The target is the anti-sigma factor antagonist.

Target sequence: MRQGHRADHLTLTRSAADPGPPPVVRETGDSVVVELDGEIDILALQRMTPLLDTVAAGPYRVVAVDLTATTFLDCSGLTLLVRASRRTRARGARTTVVCRHPLTLRIIDVAGLTETLTPVPTLHEALR

Starting binder sequence: SREEYEELDKWLDEKVKQAMDHLLAGDLKKLGKILEEYKERMDKLSDEQIEEFSRMLRFYDEIFRSFERAWKFNVEKRKRDGGEGAENQ

Here is the predicted structure of the unmutated complex.
């Protein structure tokens, strides 16, 4: 962050066309992995909605949402994951969440979302 | 007391489930009502109860702050998208 200058920092990133880094989407076998990274605020989650909608409607047996590199996911983020899970289940497939964050796991549990989101600690378990 | 702890934990757990259901349904009025009920219940706690239950209360406070941020964002979004201010109720 302490770089020399302007092109790195001051070009003001408040443009509506500058949403920050996109999630990484990669296909693996008959499945797909959506990797989220860093702090995911409510606006970033809103921008993810079309991506998750597209992926959930795809032909994948498993849609794995990998939260390993995220710092937190709030209740709006959980609603987007539930939306994806409902779509994959409707076509006979599933959505699985890769997560080891104790707080996020506790929220999933208390909110009654464990069966819907099926959190597991590793990507290997998610793609099984 | 242990009974008070368990009664409050059960009540908070149920409110989280209700809040999530309302958020998923897009029912911002009902979500807002759950947030008000939560605040009213927290306001009734004595200083002794707050100290005794502090770990549990910090956990639920974080969850309800998340619901409040989601509620506020969606209320503001509907105002912008729906041309708010013309309401005659």
């Amino acid at each position: 962050m302490r770089q020399g200058h302007r092109a790195d920092h001051l070009t003001l990133t408040r443009s509506a066309a500058d949403p920050g880094p996109p999630p990484v989407v990669r296909e693996t076998g008959d499945s797909v992995v959506v990797e989220l990274d860093g702090e995911i605020d409510i606006l970033a989650l809103q921008r993810m909605t079309p991506l998750l909608d597209t992926v959930a409607a795809g032909p994948y047996r498993v849609v794995a949402v990998d939260l390993t590199a995220t710092t937190f996911l709030d209740c709006s983020g959980l609603t987007l994951l539930v939306r994806a899970s409902r779509r994959t289940r409707a076509r006979g497939a599933r959505t699985t969440v890769v997560c080891r964050h104790p707080l996020t796991l506790r929220i999933i549990d208390v909110a009654g979302l464990t069966e819907t989101l099926t959190p597991v600690p590793t990507l290997h378990e998610a793609l099984r | 007391s242990r009974e008070e702890y368990e009664e409050l934990d059960k009540w908070l757990d149920e409110k989280v489930k209700q809040a999530m259901d309302h958020l998923l349904a897009g029912d911002l009025k009902k979500l807002g009502k759950i947030l008000e009920e939560y605040k009213e219940r927290m306001d009734k706690l004595s200083d002794e109860q707050i100290e005794e239950f502090s770990r549990m209360l910090r956990f639920y406070d974080e969850i309800f702050r998340s619901f409040e941020r989601a509620w506020k964002f969606n209320v503001e979004k509907r105002k912008r998208d729906g041309g708010e201010g013309a309401e005659n109720q």

All complexes described here are computer models, and every binding outcome is a prediction drawn from them, not a measurement.

The first mutant, Asp13Ile+Val16Trp, alters two residues in binder helix 1: Asp13, which lies against target Val110, and Val16, which touches target Val110 and Ala111. It scores far below the starting design, which remains the incumbent. No reliable placement on the target is obtained, so there are no new contacts to interpret. Tryptophan may be too large for the space valine occupies, but the two edits are not separated.

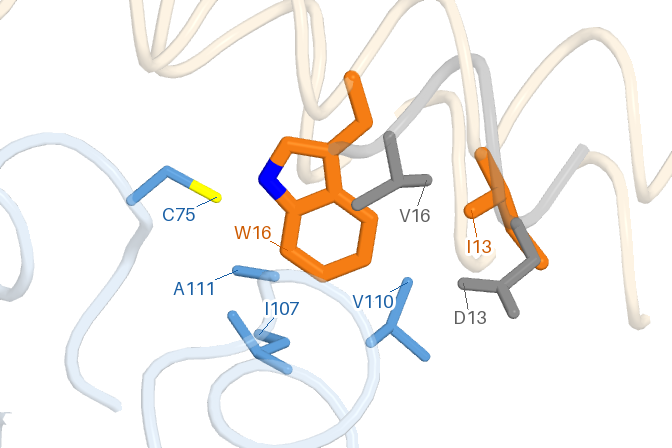
Asp13Ile+Val16Trp is shown with target Cys75, Ile107, Val110 and Ala111, with old side chains in gray, new ones in orange and target residues in blue. Only one of the repeated predictions is pictured each time, with dashes for its possible hydrogen bonds; the text goes by what most predictions agree on, which may be fewer bonds.

Asp13Ser changes only the aspartate that lies against target Val110. Predicted binding is improved, and this mutant becomes the incumbent. Ser13 only grazes Val110, while binder Phe59 gains a contact with target Ile107. The benefit probably comes from removing a charged group, which is costly to shield from water, from beside a nonpolar patch.

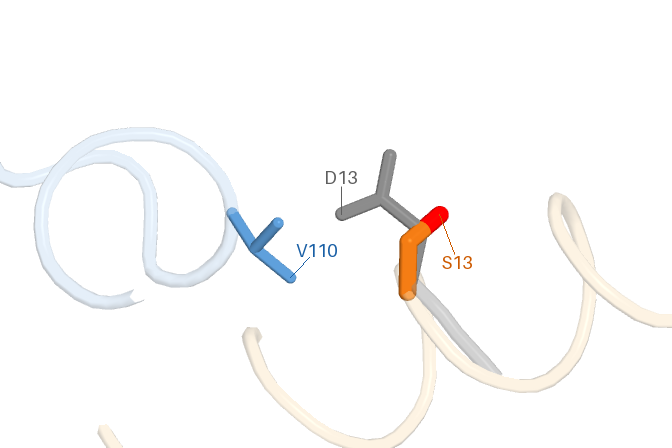
Asp13Ser is shown beside target Val110, with the old binder laid onto the new pose.

Gly26Asp+Asp81Glu edits a loop glycine and a helix 3 aspartate of the binder, neither in consistent contact with the target. The mutant ranks far worse than the incumbent and is dropped. Its placement is uncertain, and contacts do not explain the loss. One possibility is that the loop needs a backbone conformation that glycine adopts more readily than aspartate.

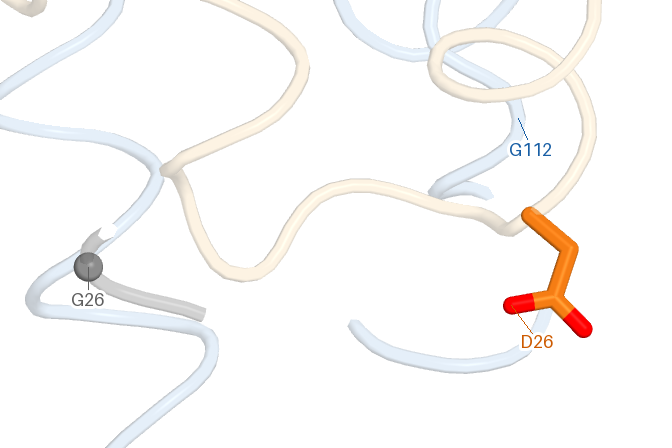
Gly26Asp is shown near target Gly112, with the mutant laid onto the earlier design's pose.

In Asp47Lys+Ala70Lys, both edits fall in binder helix 3, where Asp47 has no stable target contact and Ala70 lightly touches target Ile42 and Ser76. The pair is predicted to be strongly deleterious and is not kept. Lys70 rests on Ser76, but binder Leu23, Phe59 and Phe73 lose their respective contacts with target Cys75, Ile107 and Gln46. A charged residue at position 70 may unsettle the packing along the interface, although a contribution from Asp47Lys cannot be excluded.

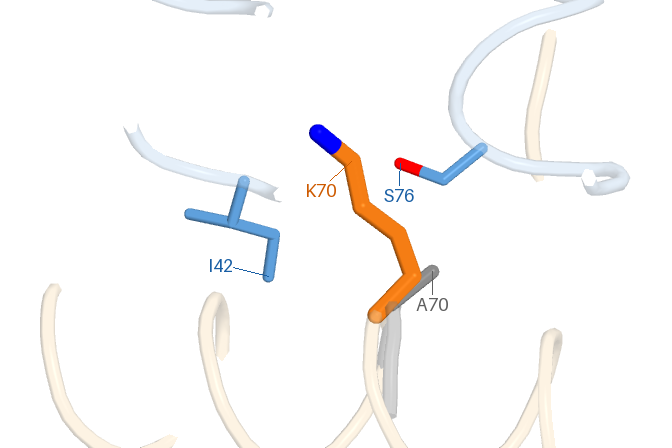
Ala70Lys is shown with target Ile42 and Ser76.

Ile34Val shortens a side chain in binder helix 2 that does not engage the target. Predicted binding is essentially unchanged, and Ile34 stays. Valine also makes no lasting contact, and the binder appears to tolerate losing a methyl group here.

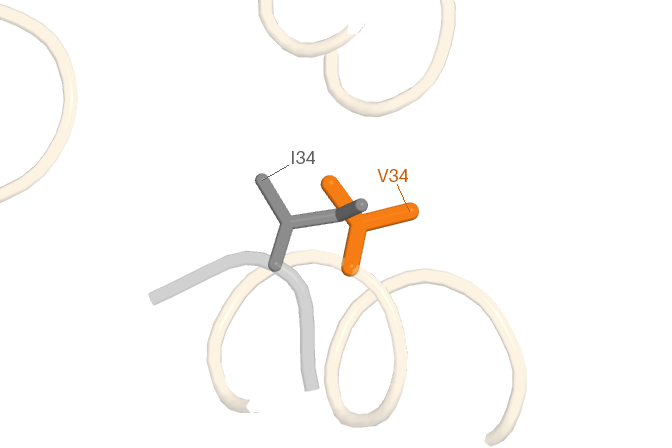
Ile34Val is shown with no target residue close enough to be drawn.

Ile50Thr puts a polar residue at a binder helix 3 position that likewise lacks a regular target partner. The edit is predicted to be neutral and is not carried forward. Thr50 acquires no partner either, which probably accounts for the lack of effect.

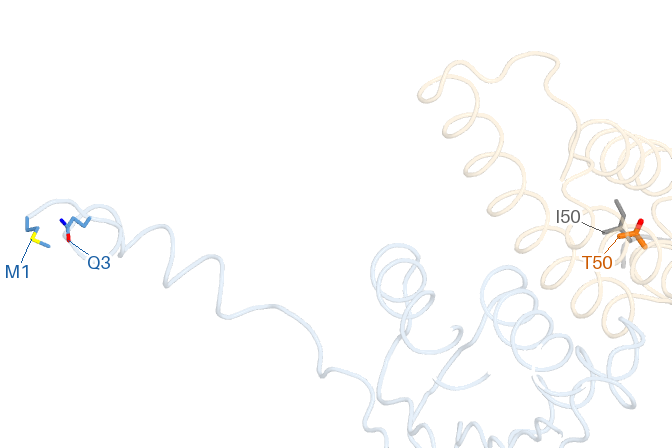
Ile50Thr is shown with target Met1 and Gln3.

Glu62Arg+Ser66Gly changes two residues a turn apart in binder helix 3. In the incumbent, Glu62 has no persistent target contact, whereas Ser66 sits against target Cys75 and hydrogen-bonds to its backbone. The mutant scores above the incumbent and replaces it, so both edits are carried forward with Asp13Ser. Arg62 lies against target Phe72 and Leu103, and Gly66, without the hydrogen bond, only brushes target Asp74 and Cys75. Elsewhere, binder Lys17 gains target Gly112, while binder Met20 and Leu23 lose target Ala111 and Thr79, respectively. The long aliphatic stem of arginine may supply useful packing, and glycine may ease the fit near Cys75, but neither edit can be credited alone.

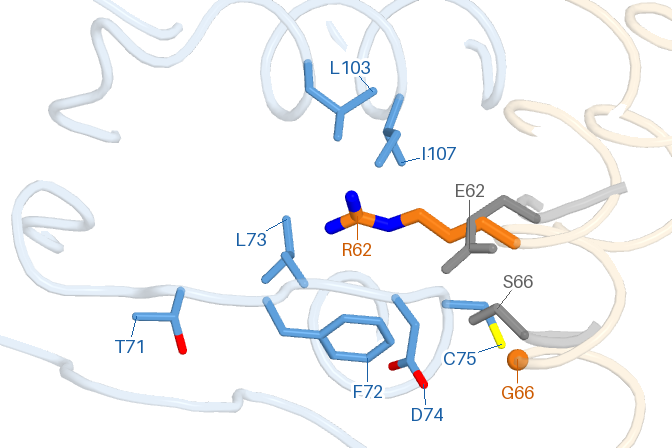
Glu62Arg+Ser66Gly is shown with target residues Thr71 to Cys75, Leu103 and Ile107.

Met20Trp+Arg62Leu replaces the binder's helix 1 methionine, which contacts target Cys75, Leu78 and Leu113, and the arginine beside target Phe72 and Leu103. Predicted binding is greatly reduced, and the incumbent stands. Leu62 keeps both of the arginine's partners. Trp20 retains Leu78 and Leu113 and adds target Thr79, Val82 and Ala111, but loses Cys75, and binder Lys17 parts from target Gly112. A poor fit of the rigid indole ring is a plausible cause, although it is not isolated; touching more of the target need not mean fitting it better.

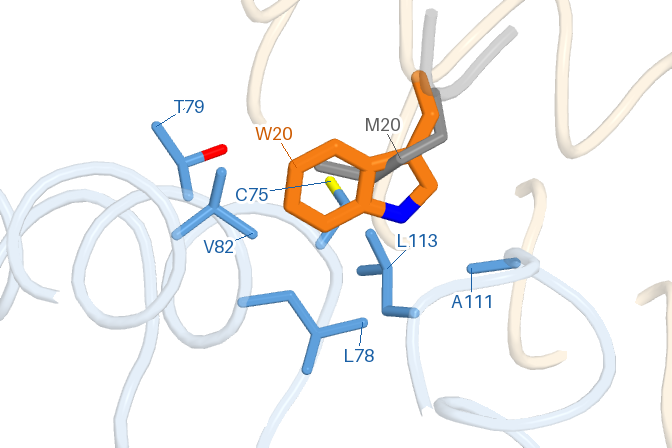
Met20Trp is shown among target Cys75, Leu78, Thr79, Val82, Ala111 and Leu113.

Arg62Ile+Phe73Tyr pairs another replacement of the arginine at target Phe72 and Leu103 with an edit farther along helix 3, where binder Phe73 meets target Ile42 and Gln46. This mutant ranks about level with the incumbent, which is retained. Tyr73 has the same partners as phenylalanine, Ile62 makes only glancing contact with Phe72 and Leu103, and binder Lys17 loses target Gly112. Unless the edits offset each other, the result suggests that either aromatic ring serves at position 73 and that arginine is not essential at 62.

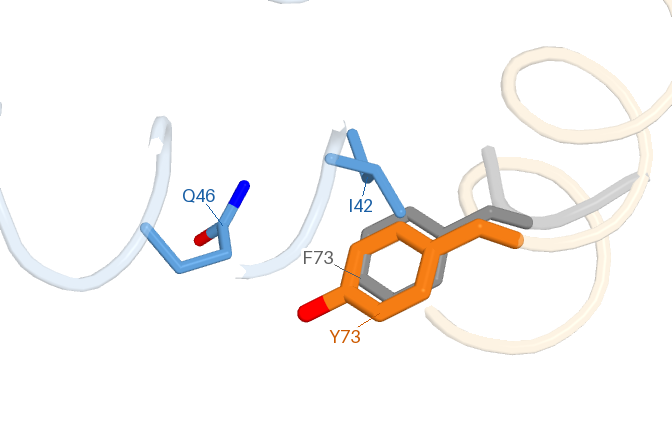
Phe73Tyr is shown with target Ile42 and Gln46.

Arg62Met+Ala70Phe again replaces the arginine at target Phe72 and Leu103, and enlarges binder Ala70, which now skims target Cys75 and Ser76. The combination is predicted to be neutral and is not adopted. Met62 contacts target Leu103 and Ile107, Phe70 reaches target Ile42, and binder Leu23 regains target Thr79. Methionine seems able to stand in for the nonpolar stem of arginine. Position 70 apparently has room for a large residue, so size alone is unlikely to explain the earlier result with lysine.

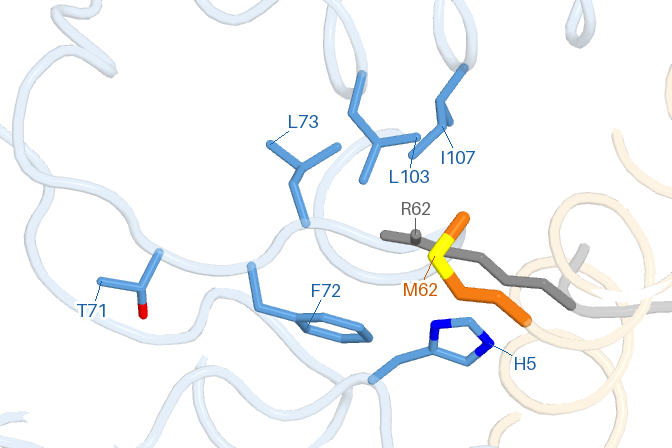
Arg62Met is shown with target His5, Thr71, Phe72, Leu73, Leu103 and Ile107.

Val16Phe+Leu24Trp introduces two aromatic residues into binder helix 1, where Val16 touches target Val110 and Ala111, and Leu24 touches target Thr79 and Val82. The edits are predicted to diminish binding and are discarded. Both residues keep those partners; Phe16 adds target Leu78 and Ile107, and Trp24 adds target Leu113 and a hydrogen bond to Thr79. Binder Arg69 also forms a salt bridge with target Glu39. However, binder Lys17 loses target Val110 and Gly112, and binder Met20 loses Leu113, suggesting that one or both rings gain their contacts by displacing neighbors.

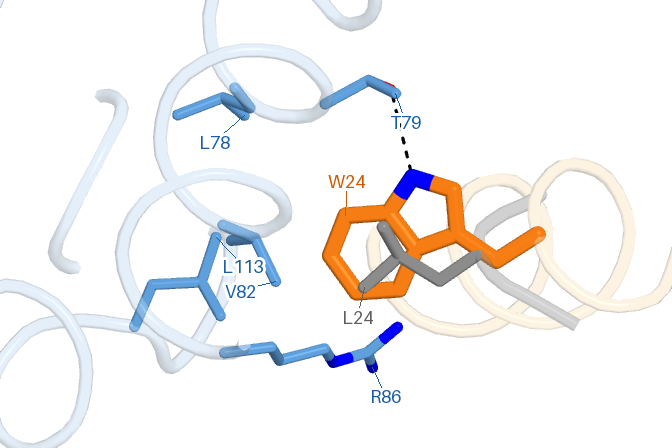
Leu24Trp is shown with target Leu78, Thr79, Val82, Arg86 and Leu113.

Met20Arg places a charge at the binder position that contacts target Cys75, Leu78 and Leu113. It ranks worse than the incumbent, and methionine is kept. Arg20 hydrogen-bonds to the backbone of target Ala111 and still touches Leu113, but leaves Cys75 and Leu78. Binder Leu23 shifts from Cys75 to target Ser76 and Thr79, binder Lys17 loses target Val110 and Gly112, and binder Tyr60 picks up Val110. The hydrogen bond probably does not repay the lost packing and the cost of a charge on a hydrophobic surface.

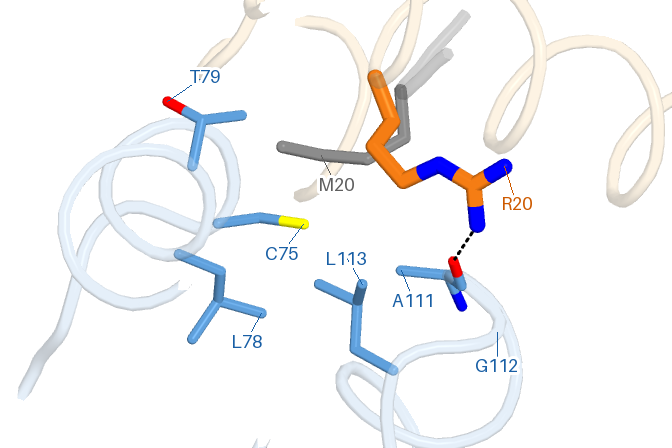
Met20Arg is shown with target Cys75, Leu78, Thr79, Ala111, Gly112 and Leu113.

Met20Arg+Leu24Val combines the same edit with a shortening of the binder leucine that rests on target Thr79 and Val82. The mutant scores far below the incumbent and is set aside. Arg20 touches target Leu113 and hydrogen-bonds to the backbone of target Ala111 and Gly112, while binder Lys17 and Leu23 lose the same contacts as with Met20Arg alone. Val24 reaches Thr79 but not Val82. The drop is larger than for the single edit, which suggests that the reach of leucine to Val82 matters, at least alongside Arg20.

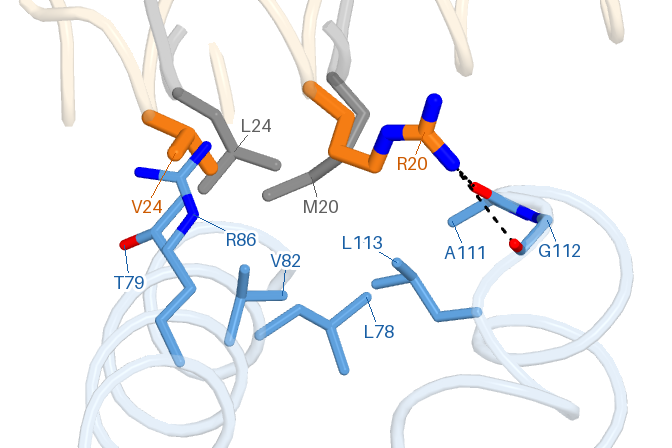
Met20Arg+Leu24Val is shown with target Leu78, Thr79, Val82, Arg86, Ala111, Gly112 and Leu113.

Met20Leu exchanges the methionine at target Cys75, Leu78 and Leu113 for a branched hydrophobic residue of similar size. Predicted binding is reduced, so the incumbent remains. Leu20 holds Leu78 and Leu113 but misses Cys75. Binder Leu23 and Tyr60 gain target Thr79 and Val110, respectively, and binder Lys17 loses target Gly112. Hydrophobicity alone seems insufficient: the flexible, unbranched chain of methionine may be what lets it span this site.

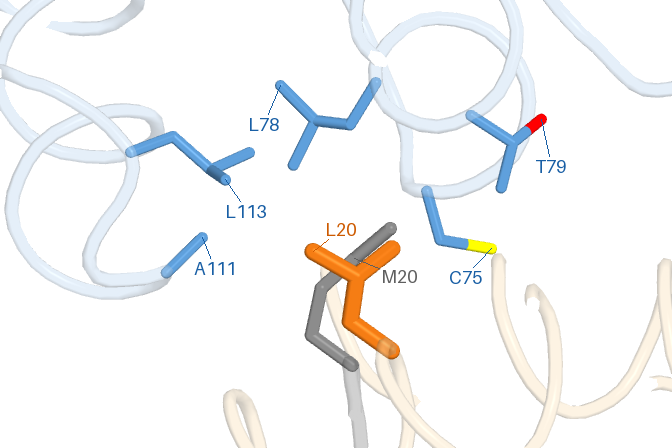
Met20Leu is shown with target Cys75, Leu78, Thr79, Ala111 and Leu113.

Met20Val substitutes a smaller residue for the same methionine between target Cys75, Leu78 and Leu113. The edit is predicted to be deleterious and is not retained. Val20 makes only marginal contact with target Ala111 and Leu113, while binder Leu23 gains target Thr79. Valine is probably too short to fill the site, and it is also less favorable in a helix.

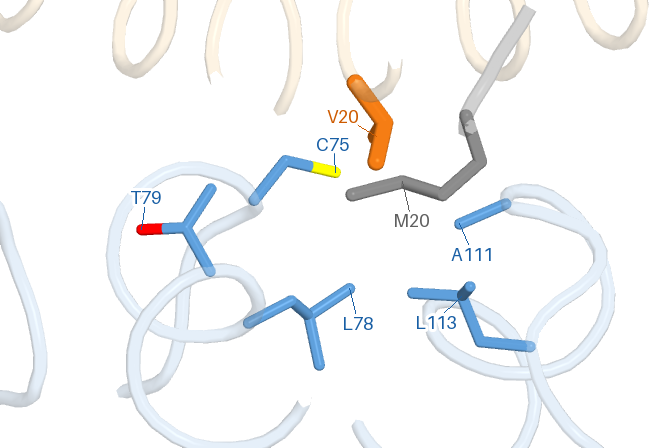
Met20Val is shown with target Cys75, Leu78, Thr79, Ala111 and Leu113.

Ser13Ala removes the hydroxyl from the binder residue that grazes target Val110. The mutant scores about the same as the incumbent, and serine stays. Ala13 touches Val110 just as lightly; binder Met20 gains target Ala111, while binder Lys17 loses both Val110 and Ala111. The hydroxyl appears dispensable, supporting the inference that Asp13Ser helps by removing the aspartate.

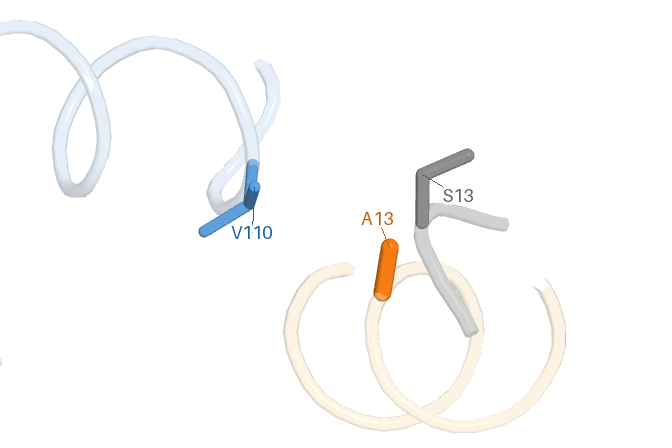
Ser13Ala is shown beside target Val110.

Lys39Arg swaps one basic residue for another in binder helix 2, at a position without sustained target contact. Predicted binding is effectively unchanged, and the edit is left out. Arg39 also stays off the target, although binder Met20 gains target Ala111. A small effect is plausible for an edit that preserves charge away from the interface.

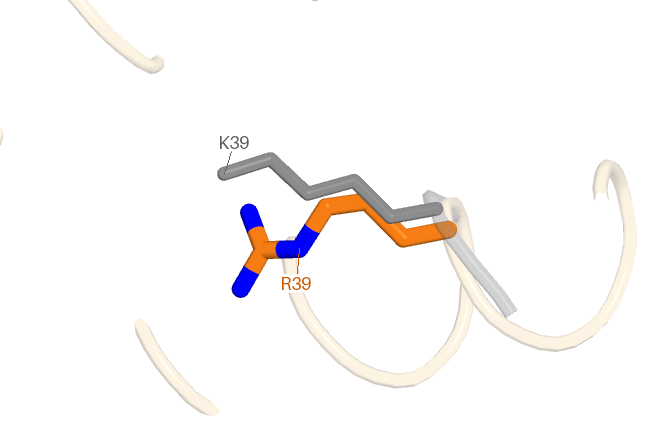
Lys39Arg is shown with no target residue near enough to be drawn.

Phe59Glu+Tyr60Asp turns two aromatic residues of binder helix 3 into acidic ones. Phe59 lies against target Leu103, Arg106, Ile107 and Val110, and Tyr60 brushes Arg106 and Val110. The mutant ranks far worse than the incumbent and is rejected. The binder sits differently on the target, and neither new residue holds a contact with it. Loss of the Phe59 ring from a largely hydrophobic surface is the likeliest cause, but Tyr60Asp may contribute.

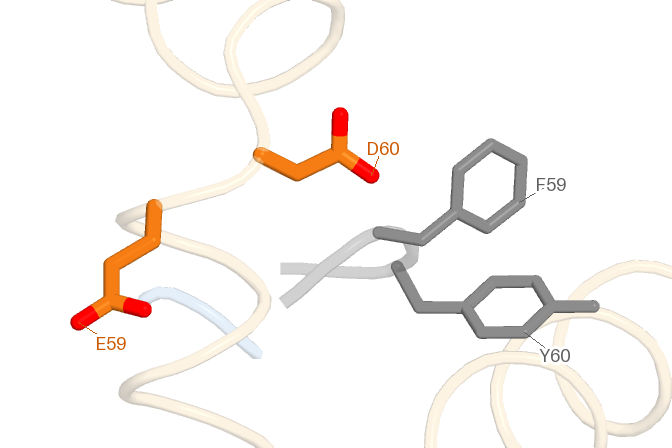
Phe59Glu+Tyr60Asp is shown with the old binder laid onto the new pose and no target residue close enough to be drawn.

The best design overall is Asp13Ser+Glu62Arg+Ser66Gly, which ranks far better than the starting design. Its interface is modeled with confidence and includes salt bridges from binder Asp9 to target Arg106 and from binder Arg69 to target Asp74.

Final binder sequence: SREEYEELDKWLSEKVKQAMDHLLAGDLKKLGKILEEYKERMDKLSDEQIEEFSRMLRFYDRIFRGFERAWKFNVEKRKRDGGEGAENQ

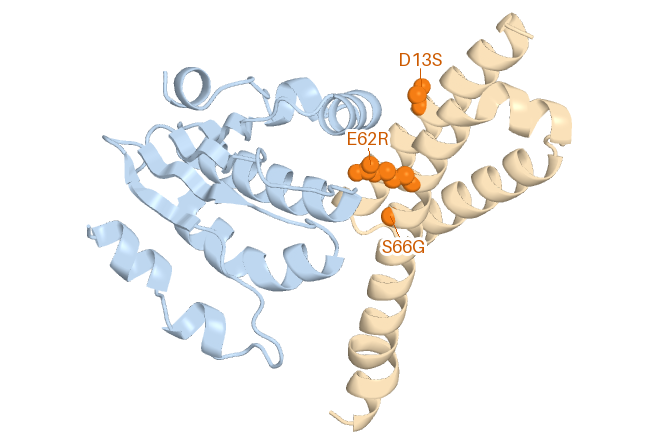
The whole final complex is shown with the target in pale blue, the binder in pale orange and the side chains that differ from the start as orange spheres.

For this target, the predictions favor a mainly hydrophobic face built from binder helices 1 and 3. On helix 1 they favor nonpolar side chains of moderate size: Val16 at target Val110 and Ala111, Leu24 at target Thr79 and Val82, and Met20 across target Cys75, Leu78 and Leu113. Methionine has the clearest support, since leucine, valine and arginine each rank worse as single edits. On helix 3, they favor keeping Phe59 against the target helix from Leu103 to Val110, and accept phenylalanine or tyrosine at position 73 beside target Ile42 and Gln46. Binder Lys17, Leu23, Ile63 and Phe67 complete the modeled packing but, like the salt bridges, are not tested by any edit.

The predictions also favor a small, uncharged residue over aspartate at binder position 13, and Arg62 with Gly66 over the original glutamate and serine, with methionine or isoleucine tolerated at 62 in paired edits. They disfavor charged or branched residues at position 20. On the evidence of paired edits only, they also disfavor bulky aromatics at 16, 20 and 24, a shorter residue at 24, acidic residues at 59 and 60, lysines at 47 and 70, and Gly26Asp with Asp81Glu. The single edits outside the interface, at 34, 39 and 50, bring no predicted gain.